Substitutions in a nanobody designed against a Bdellovibrionales protein

The target is a nucleotidyltransferase domain-containing protein from Bdellovibrionales.

Target sequence: MGLLRLSKNPVGFDPIVKAKGIVQSIPSKALIRSARIFGSAVSGNMTPDSDLDILLTFDNLNNLELVKNEIFYVIKVDIAIDWIFKIHDDYELNKDIGGVCFEAAHYGKDIL

Starting nanobody, numbered sequentially along the chain: EVQLVESGGGLVQAGGSLRLSCVASGIIIEGHILAWYRQPPGNERDWVATIYNDLSGEADSVKGRFTVSRDNAKNTLYLQMNSLEPEDTATYYCWDANEHIWGQGTLVTVSS

Predicted starting complex, target first:
Amino acid sequence: MGLLRLSKNPVGFDPIVKAKGIVQSIPSKALIRSARIFGSAVSGNMTPDSDLDILLTFDNLNNLELVKNEIFYVIKVDIAIDWIFKIHDDYELNKDIGGVCFEAAHYGKDIL
Amino acid sequence: EVQLVESGGGLVQAGGSLRLSCVASGIIIEGHILAWYRQPPGNERDWVATIYNDLSGEADSVKGRFTVSRDNAKNTLYLQMNSLEPEDTATYYCWDANEHIWGQGTLVTVSS
Repeated sequence: MGLLRLSKNPVGFDPIVKAKGIVQSIPSKALIRSARIFGSAVSGNMTPDSDLDILLTFDNLNNLELVKNEIFYVIKVDIAIDWIFKIHDDYELNKDIGGVCFEAAHYGKDIL
Repeated sequence: EVQLVESGGGLVQAGGSLRLSCVASGIIIEGHILAWYRQPPGNERDWVATIYNDLSGEADSVKGRFTVSRDNAKNTLYLQMNSLEPEDTATYYCWDANEHIWGQGTLVTVSS
């Protein structure tokens, strides 16, 4: 349980609970291999202008592109989300090296 | 008026095959995200398959047995169901994600 869930939320919602709800609303969510939230939502530095940073992984490009298009056309959200889509094997290769995969793996939380 | 109408359901023996159709009227489905769901008796509606252009995905429980397809000239979505099992017994619904509309469903009963 993170500090953000135990303290007053300055943006008026729990970003991890919000992100879980959004992912659960994706029609083909069963095609998602893993989902991680990271960035200011986890570190507790969110402002009203902050984006949610969500990384989704998929077994293959077909599943990635299908869910990506569902998100673009179907998912209605009232908060800005920075979606990152990766093939799972590529995420695994990079998660201990650097970049967004490292941040999601080491400073993120599972939201699937 | 916009409608989706499923047909092709019925009683079939285990191991058999069935092809469901979903005819759309009042909209053009080309370029839309289209899906099949099913609701087993007394249970929640479960995702079965989605198609978007040339991309498609299926739930693990039906992968390799069911194939989603469409015929844009006929404005129709299809579900080819092979190697049917009693657990496939359900009412099958088509869904247009772009329009947020459901069909009324077609019953499939698989006898053991």

All structures and binding changes described here are computational predictions rather than measurements.

The first design carries Y52L/N98K. In the starting nanobody, the initial parent sequence, Y52 in CDR2 packs against and hydrogen bonds to target N69, while N98 in CDR3 has no stable contact. Introducing the pair greatly decreases predicted affinity. L52 still touches N69 but cannot hydrogen bond through its side chain, and K98 makes no steady contact. Losing the aromatic ring or adding a charge could each contribute.

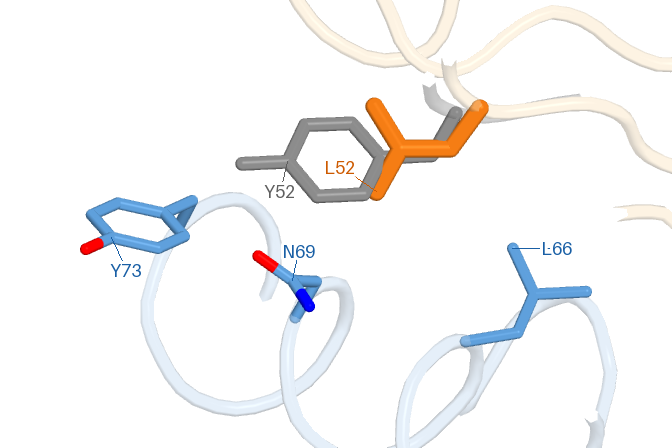
Y52L is shown with target L66, N69 and Y73, with the old side chain in gray, the new one in orange and target residues in blue. Each close-up shows one of several predicted models, with close polar atoms joined by dashes; the text goes by what most predictions agree on, which may be fewer bonds.

I51Y/S56Q alters CDR2, where I51 grazes target L66 and the backbone of S56 hydrogen bonds to target N62. According to the structural model, the pair decreases binding. Q56 keeps the backbone bond, but Y51 has no stable contact. Binder T50 also loses target L66, and binder L55 loses target E65, suggesting that the larger side chains disturb the seating of the loop.

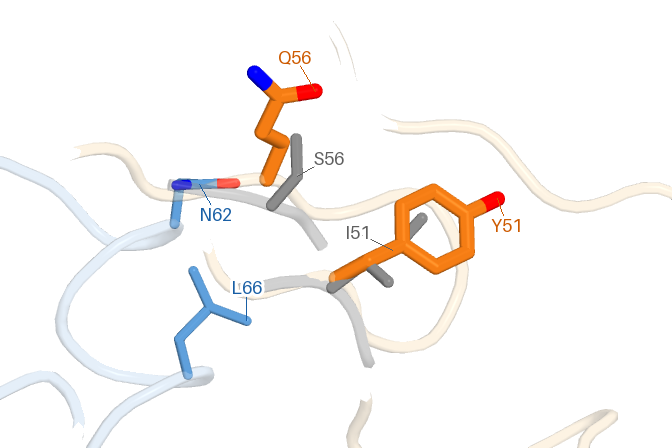
S56Q and I51Y are shown with target N62 and L66.

E30R/D54S/N98Q replaces one residue in each CDR, none of which touches the target consistently. With these substitutions in place, predicted binding is much weaker than for the parent sequence. No reliable bound arrangement emerges. The original contacts do not explain this, although the shift toward positive charge may matter near acidic target E65 and E70.

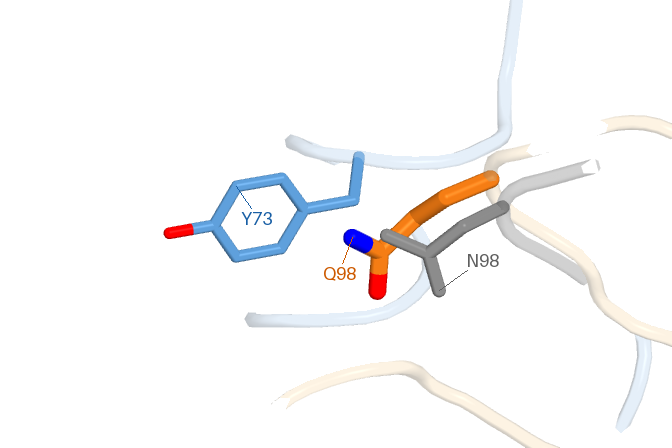
N98Q is shown with target Y73.

L55S changes a CDR2 leucine that lies against N62, E65 and L66 on a target helix. The modelled grip of this variant loosens sharply, and its position on the target becomes uncertain. Serine is probably too small and polar to cover L66 and the neighbouring side chains as leucine does.

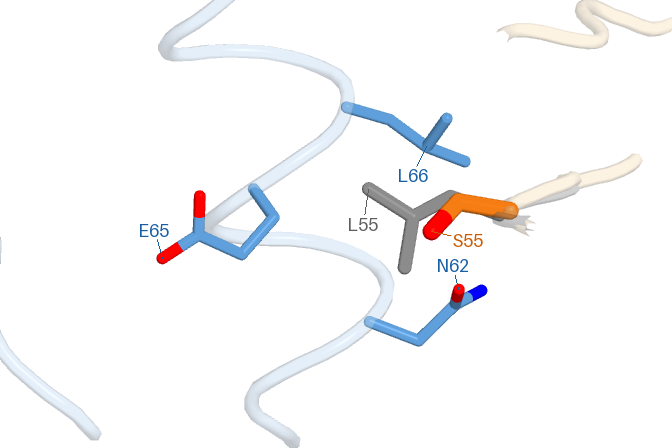
L55S is shown with target N62, E65 and L66.

I33V/Y52I/L55N changes three contacting residues: I33 in CDR1 rests on target N69 and E70, Y52 on N69, and L55 on N62, E65 and L66. Introducing them lowers predicted affinity substantially and leaves no dependable model of the complex. All three reduce nonpolar surface, and the polar N55 recalls L55S, but their effects cannot be separated.

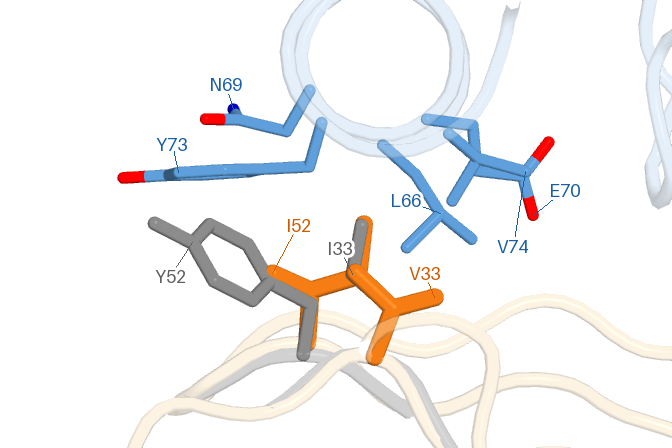
I33V and Y52I, overlaid on the parent's pose, are shown with target L66, N69, E70, Y73 and V74.

Y52N/S56T replaces the tyrosine at target N69 and the serine whose backbone bonds to target N62. The structural model indicates a large decrease in binding and cannot place the nanobody with confidence. Asparagine can hydrogen bond but lacks the broad face of a ring, while the branching of threonine may constrain the CDR2 backbone.

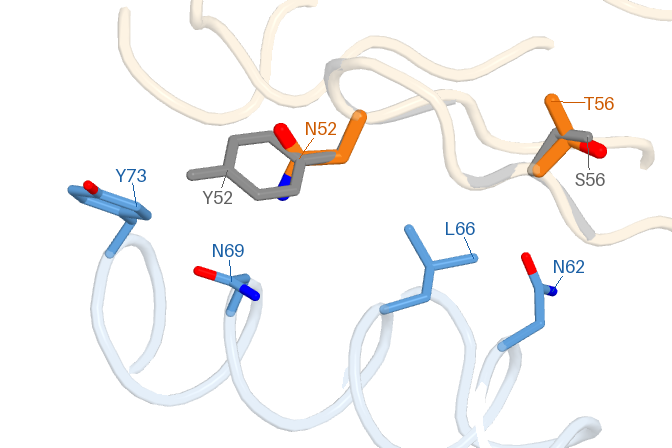
Y52N and S56T, overlaid on the parent's pose, are shown with target N62, L66, N69 and Y73.

H32Q/H100G removes two histidines. H32 in CDR1 has no stable contact, and H100 in CDR3 only brushes target V74. With both substitutions in place, predicted binding is stronger, and this design becomes the parent sequence. Neither new residue contacts the target steadily, and binder I33 loses its contact with target N69. The contacts therefore do not account for the gain, which might reflect a change in loop shape.

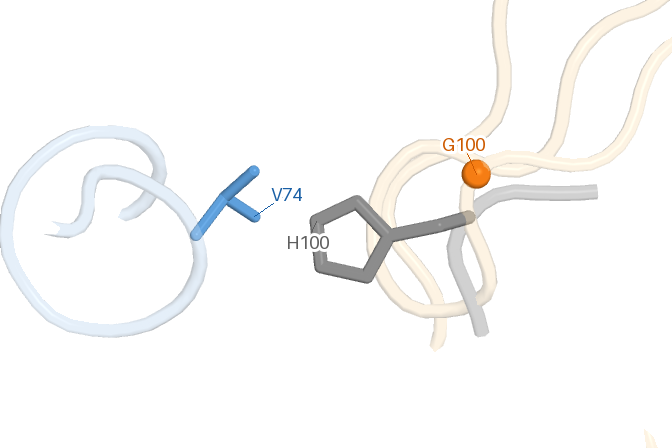
H100G is shown with target V74.

I33L/L55D alters the isoleucine that now rests on target E70 and the leucine covering target N62, E65 and L66. The computed grip loosens markedly, with no well-defined bound orientation. Aspartate would bring a negative charge next to E65 and remove nonpolar cover from L66, a plausible cause, although I33L may also contribute.

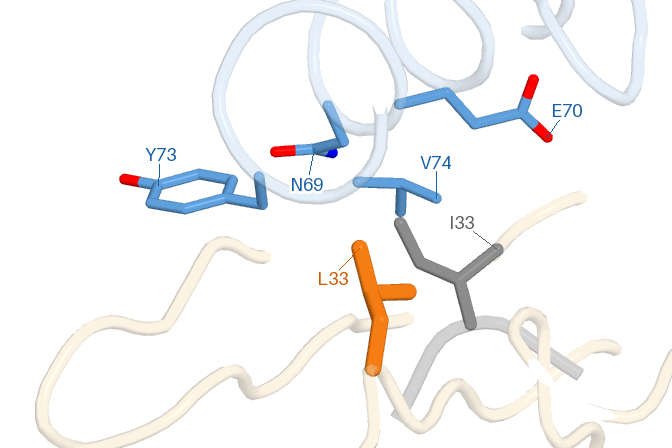
I33L is shown with target N69, E70, Y73 and V74.

T50L/Y52L/S56A lies entirely within CDR2. T50 hydrogen bonds to target S28 and packs against target L66, Y52 rests on target N69, and the S56 backbone bonds to target N62. Introducing these substitutions greatly reduces predicted affinity, and the model settles on no reliable complex. Leucine cannot reproduce the hydroxyl of T50 or the ring of Y52, so either loss could be responsible.

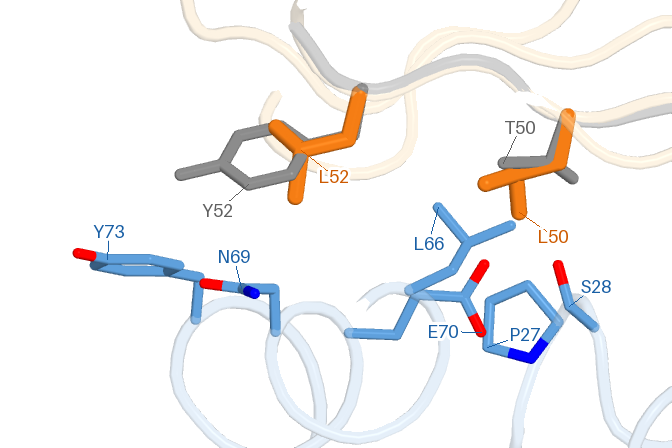
T50L and Y52L, overlaid on the parent's pose, are shown with target P27, S28, L66, N69, E70 and Y73.

In L55M/E58M/N98F, the replaced L55 contacts target N62, E65 and L66, E58 in CDR2 grazes target L31, and N98 grazes target Y73 and V74. According to the structural model, binding decreases sharply. Yet M55 retains all three partners, M58 still brushes L31, and F98 packs against Y73. These contacts offer no clear explanation, and show that added hydrophobic contact need not improve a design.

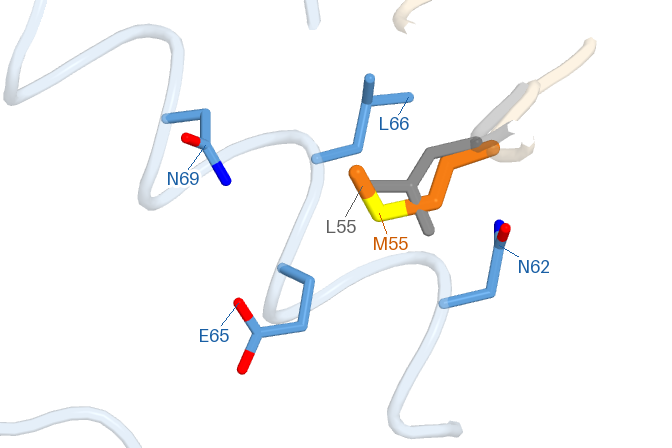
L55M is shown with target N62, E65, L66 and N69.

I33H/A97S changes I33, which lies against target E70, and A97 in CDR3, which lies against target V74. With the pair in place, predicted binding is far weaker than for the parent sequence, and the bound position is unresolved. Both substitutions put polar groups into packing positions, where they may shed water without finding a hydrogen-bond partner.

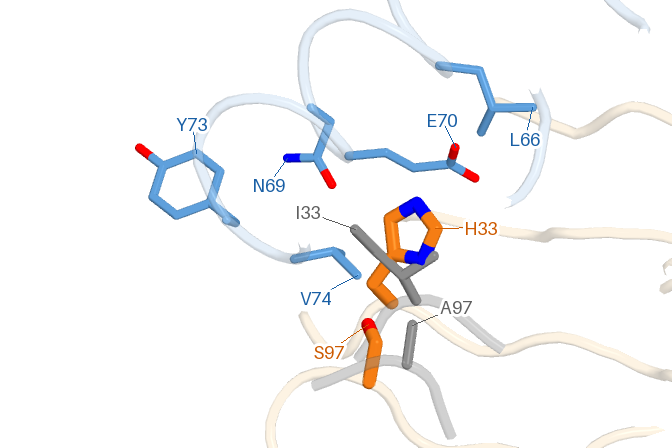
I33H and A97S are shown with target L66, N69, E70, Y73 and V74.

Y52N/N98I replaces the ring against target N69 and the asparagine lightly touching target Y73 and V74. The modelled grip loosens greatly, and no trustworthy arrangement is found. Both designs containing Y52N behave this way, which points toward loss of the ring without excluding an effect of I98.

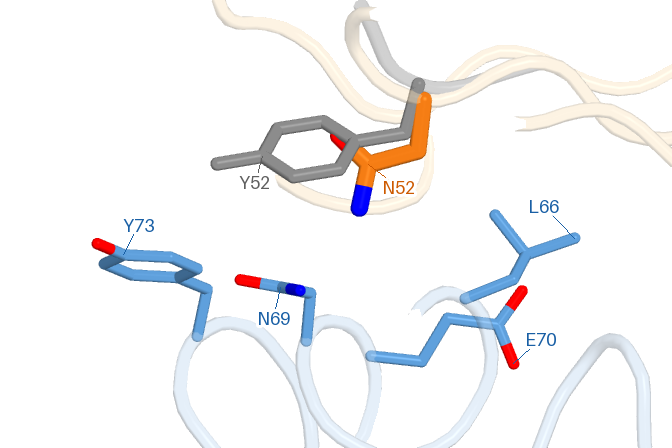
Y52N, overlaid on the parent's pose, is shown with target L66, N69, E70 and Y73.

I33L/L55M keeps hydrophobic residues at the position facing target E70 and the one facing target N62, E65 and L66. Introducing the pair causes a large drop in predicted affinity. L33 touches N69 and E70, and M55 keeps the same partners. Binder Y37, W95 and N98 gain packing on target P27, V74 and Y73, respectively, while binder A97 loses V74. This redistribution suggests a shifted and less favorable fit despite the added contacts.

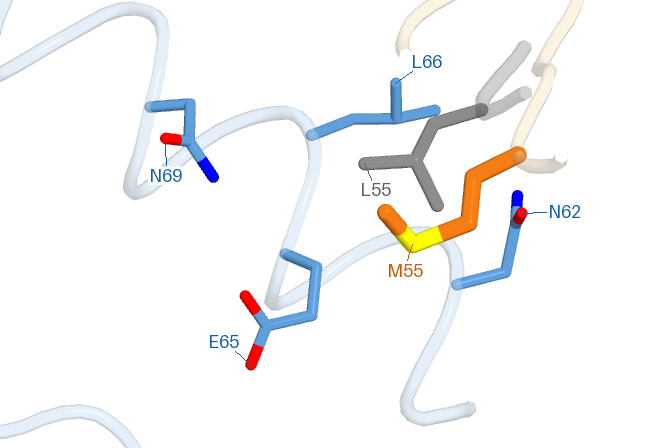
L55M is shown with target N62, E65, L66 and N69.

L55M alone replaces the leucine against target N62, E65 and L66. In the structural model it decreases binding, though less than I33L/L55M does. M55 keeps E65 and L66 but loses N62, while binder Y52 forms a hydrogen bond to target N69. The compact, branched leucine probably fits better than flexible methionine, and the comparison suggests that I33L adds its own cost in the pair.

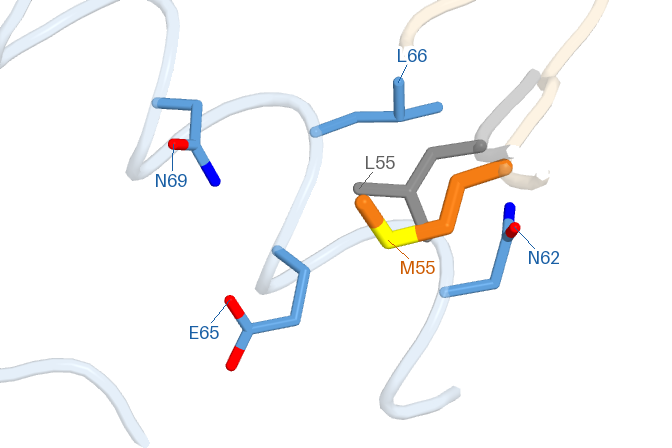
L55M is shown with target N62, E65, L66 and N69.

I29L/Y52F/E58Y changes I29 in CDR1, which has no stable contact, Y52, which packs against target N69, and E58, which grazes target L31. With these in place, predicted binding is stronger, and the design becomes the parent sequence. L29 makes no steady contact, F52 stays on N69, Y58 still only brushes L31, and binder I33 regains N69. The hydroxyl at position 52 thus appears dispensable, although the gain cannot be assigned to one substitution.

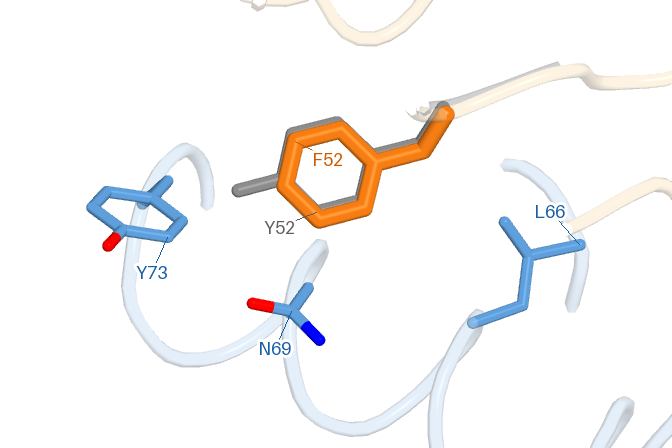
Y52F is shown with target L66, N69 and Y73.

F52D exchanges the ring against target N69 for a short acidic side chain. The computed grip loosens sharply. D52 hydrogen bonds to N69 but no longer packs against it. Together with the leucine, isoleucine and asparagine designs, this suggests that aromatic packing matters more here than a hydrogen bond.

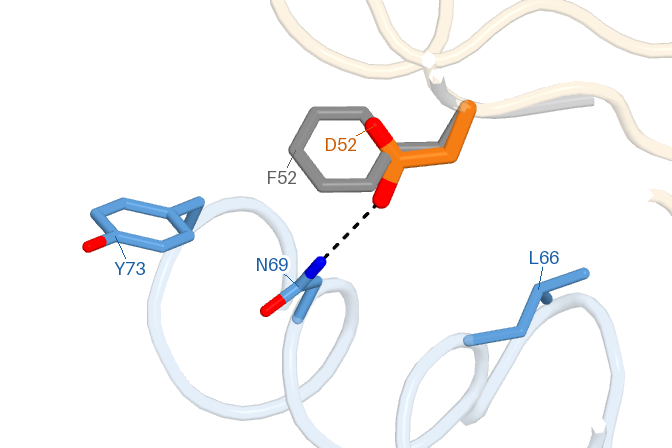
F52D is shown with target L66, N69 and Y73.

N98M replaces the CDR3 asparagine that lightly touches target Y73 and V74. Introducing it increases predicted affinity, and the substitution is retained. M98 packs against Y73, and binder F52 now reaches that residue too. A flexible, nonpolar chain probably adapts well to the tyrosine ring. Lysine, glutamine, phenylalanine and isoleucine appeared here only alongside other substitutions, so their individual effects remain unknown.

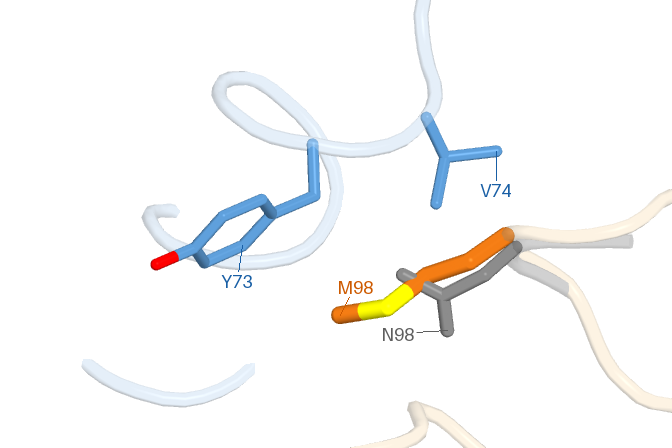
N98M is shown with target Y73 and V74.

The best design overall carries I29L/H32Q/Y52F/E58Y/N98M/H100G. It has a confidently modelled interface and is predicted to bind much more strongly than the starting nanobody.

Final sequence: EVQLVESGGGLVQAGGSLRLSCVASGIILEGQILAWYRQPPGNERDWVATIFNDLSGYADSVKGRFTVSRDNAKNTLYLQMNSLEPEDTATYYCWDAMEGIWGQGTLVTVSS

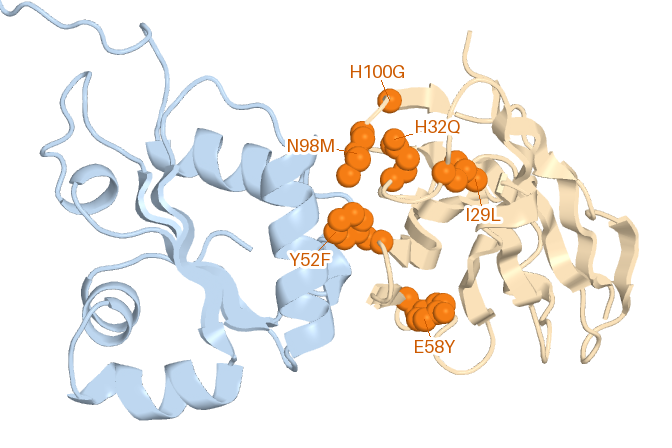
The final complex is shown with the target in pale blue, the binder in pale orange and side chains that differ from the start as orange spheres.

The predictions favor a binder that covers the helical target surface from N62 to V74 with well-fitted, mainly nonpolar side chains. Binder position 55 favors leucine against target N62, E65 and L66, and position 52 an aromatic ring against N69 and Y73. Position 98 favors methionine over asparagine at Y73. Isoleucine at 33, on target E70 and Y73, and alanine at 97, on V74, are best kept, although they were changed only in combinations.

The modelled polar anchors are the hydrogen bonds from binder T50 to target S28 and from the S56 backbone to target N62. Binder W47 covers target S28, A30 and L31, and binder W95 rests on target P27; neither tryptophan was varied. The predictions argue against small polar or acidic residues at 52 and 55, methionine at 55 and, less certainly, polar residues at 33 and 97 or added bulk at 51 and 56. An extra contact or hydrogen bond is not in itself a sign of stronger predicted binding, particularly when it costs existing packing.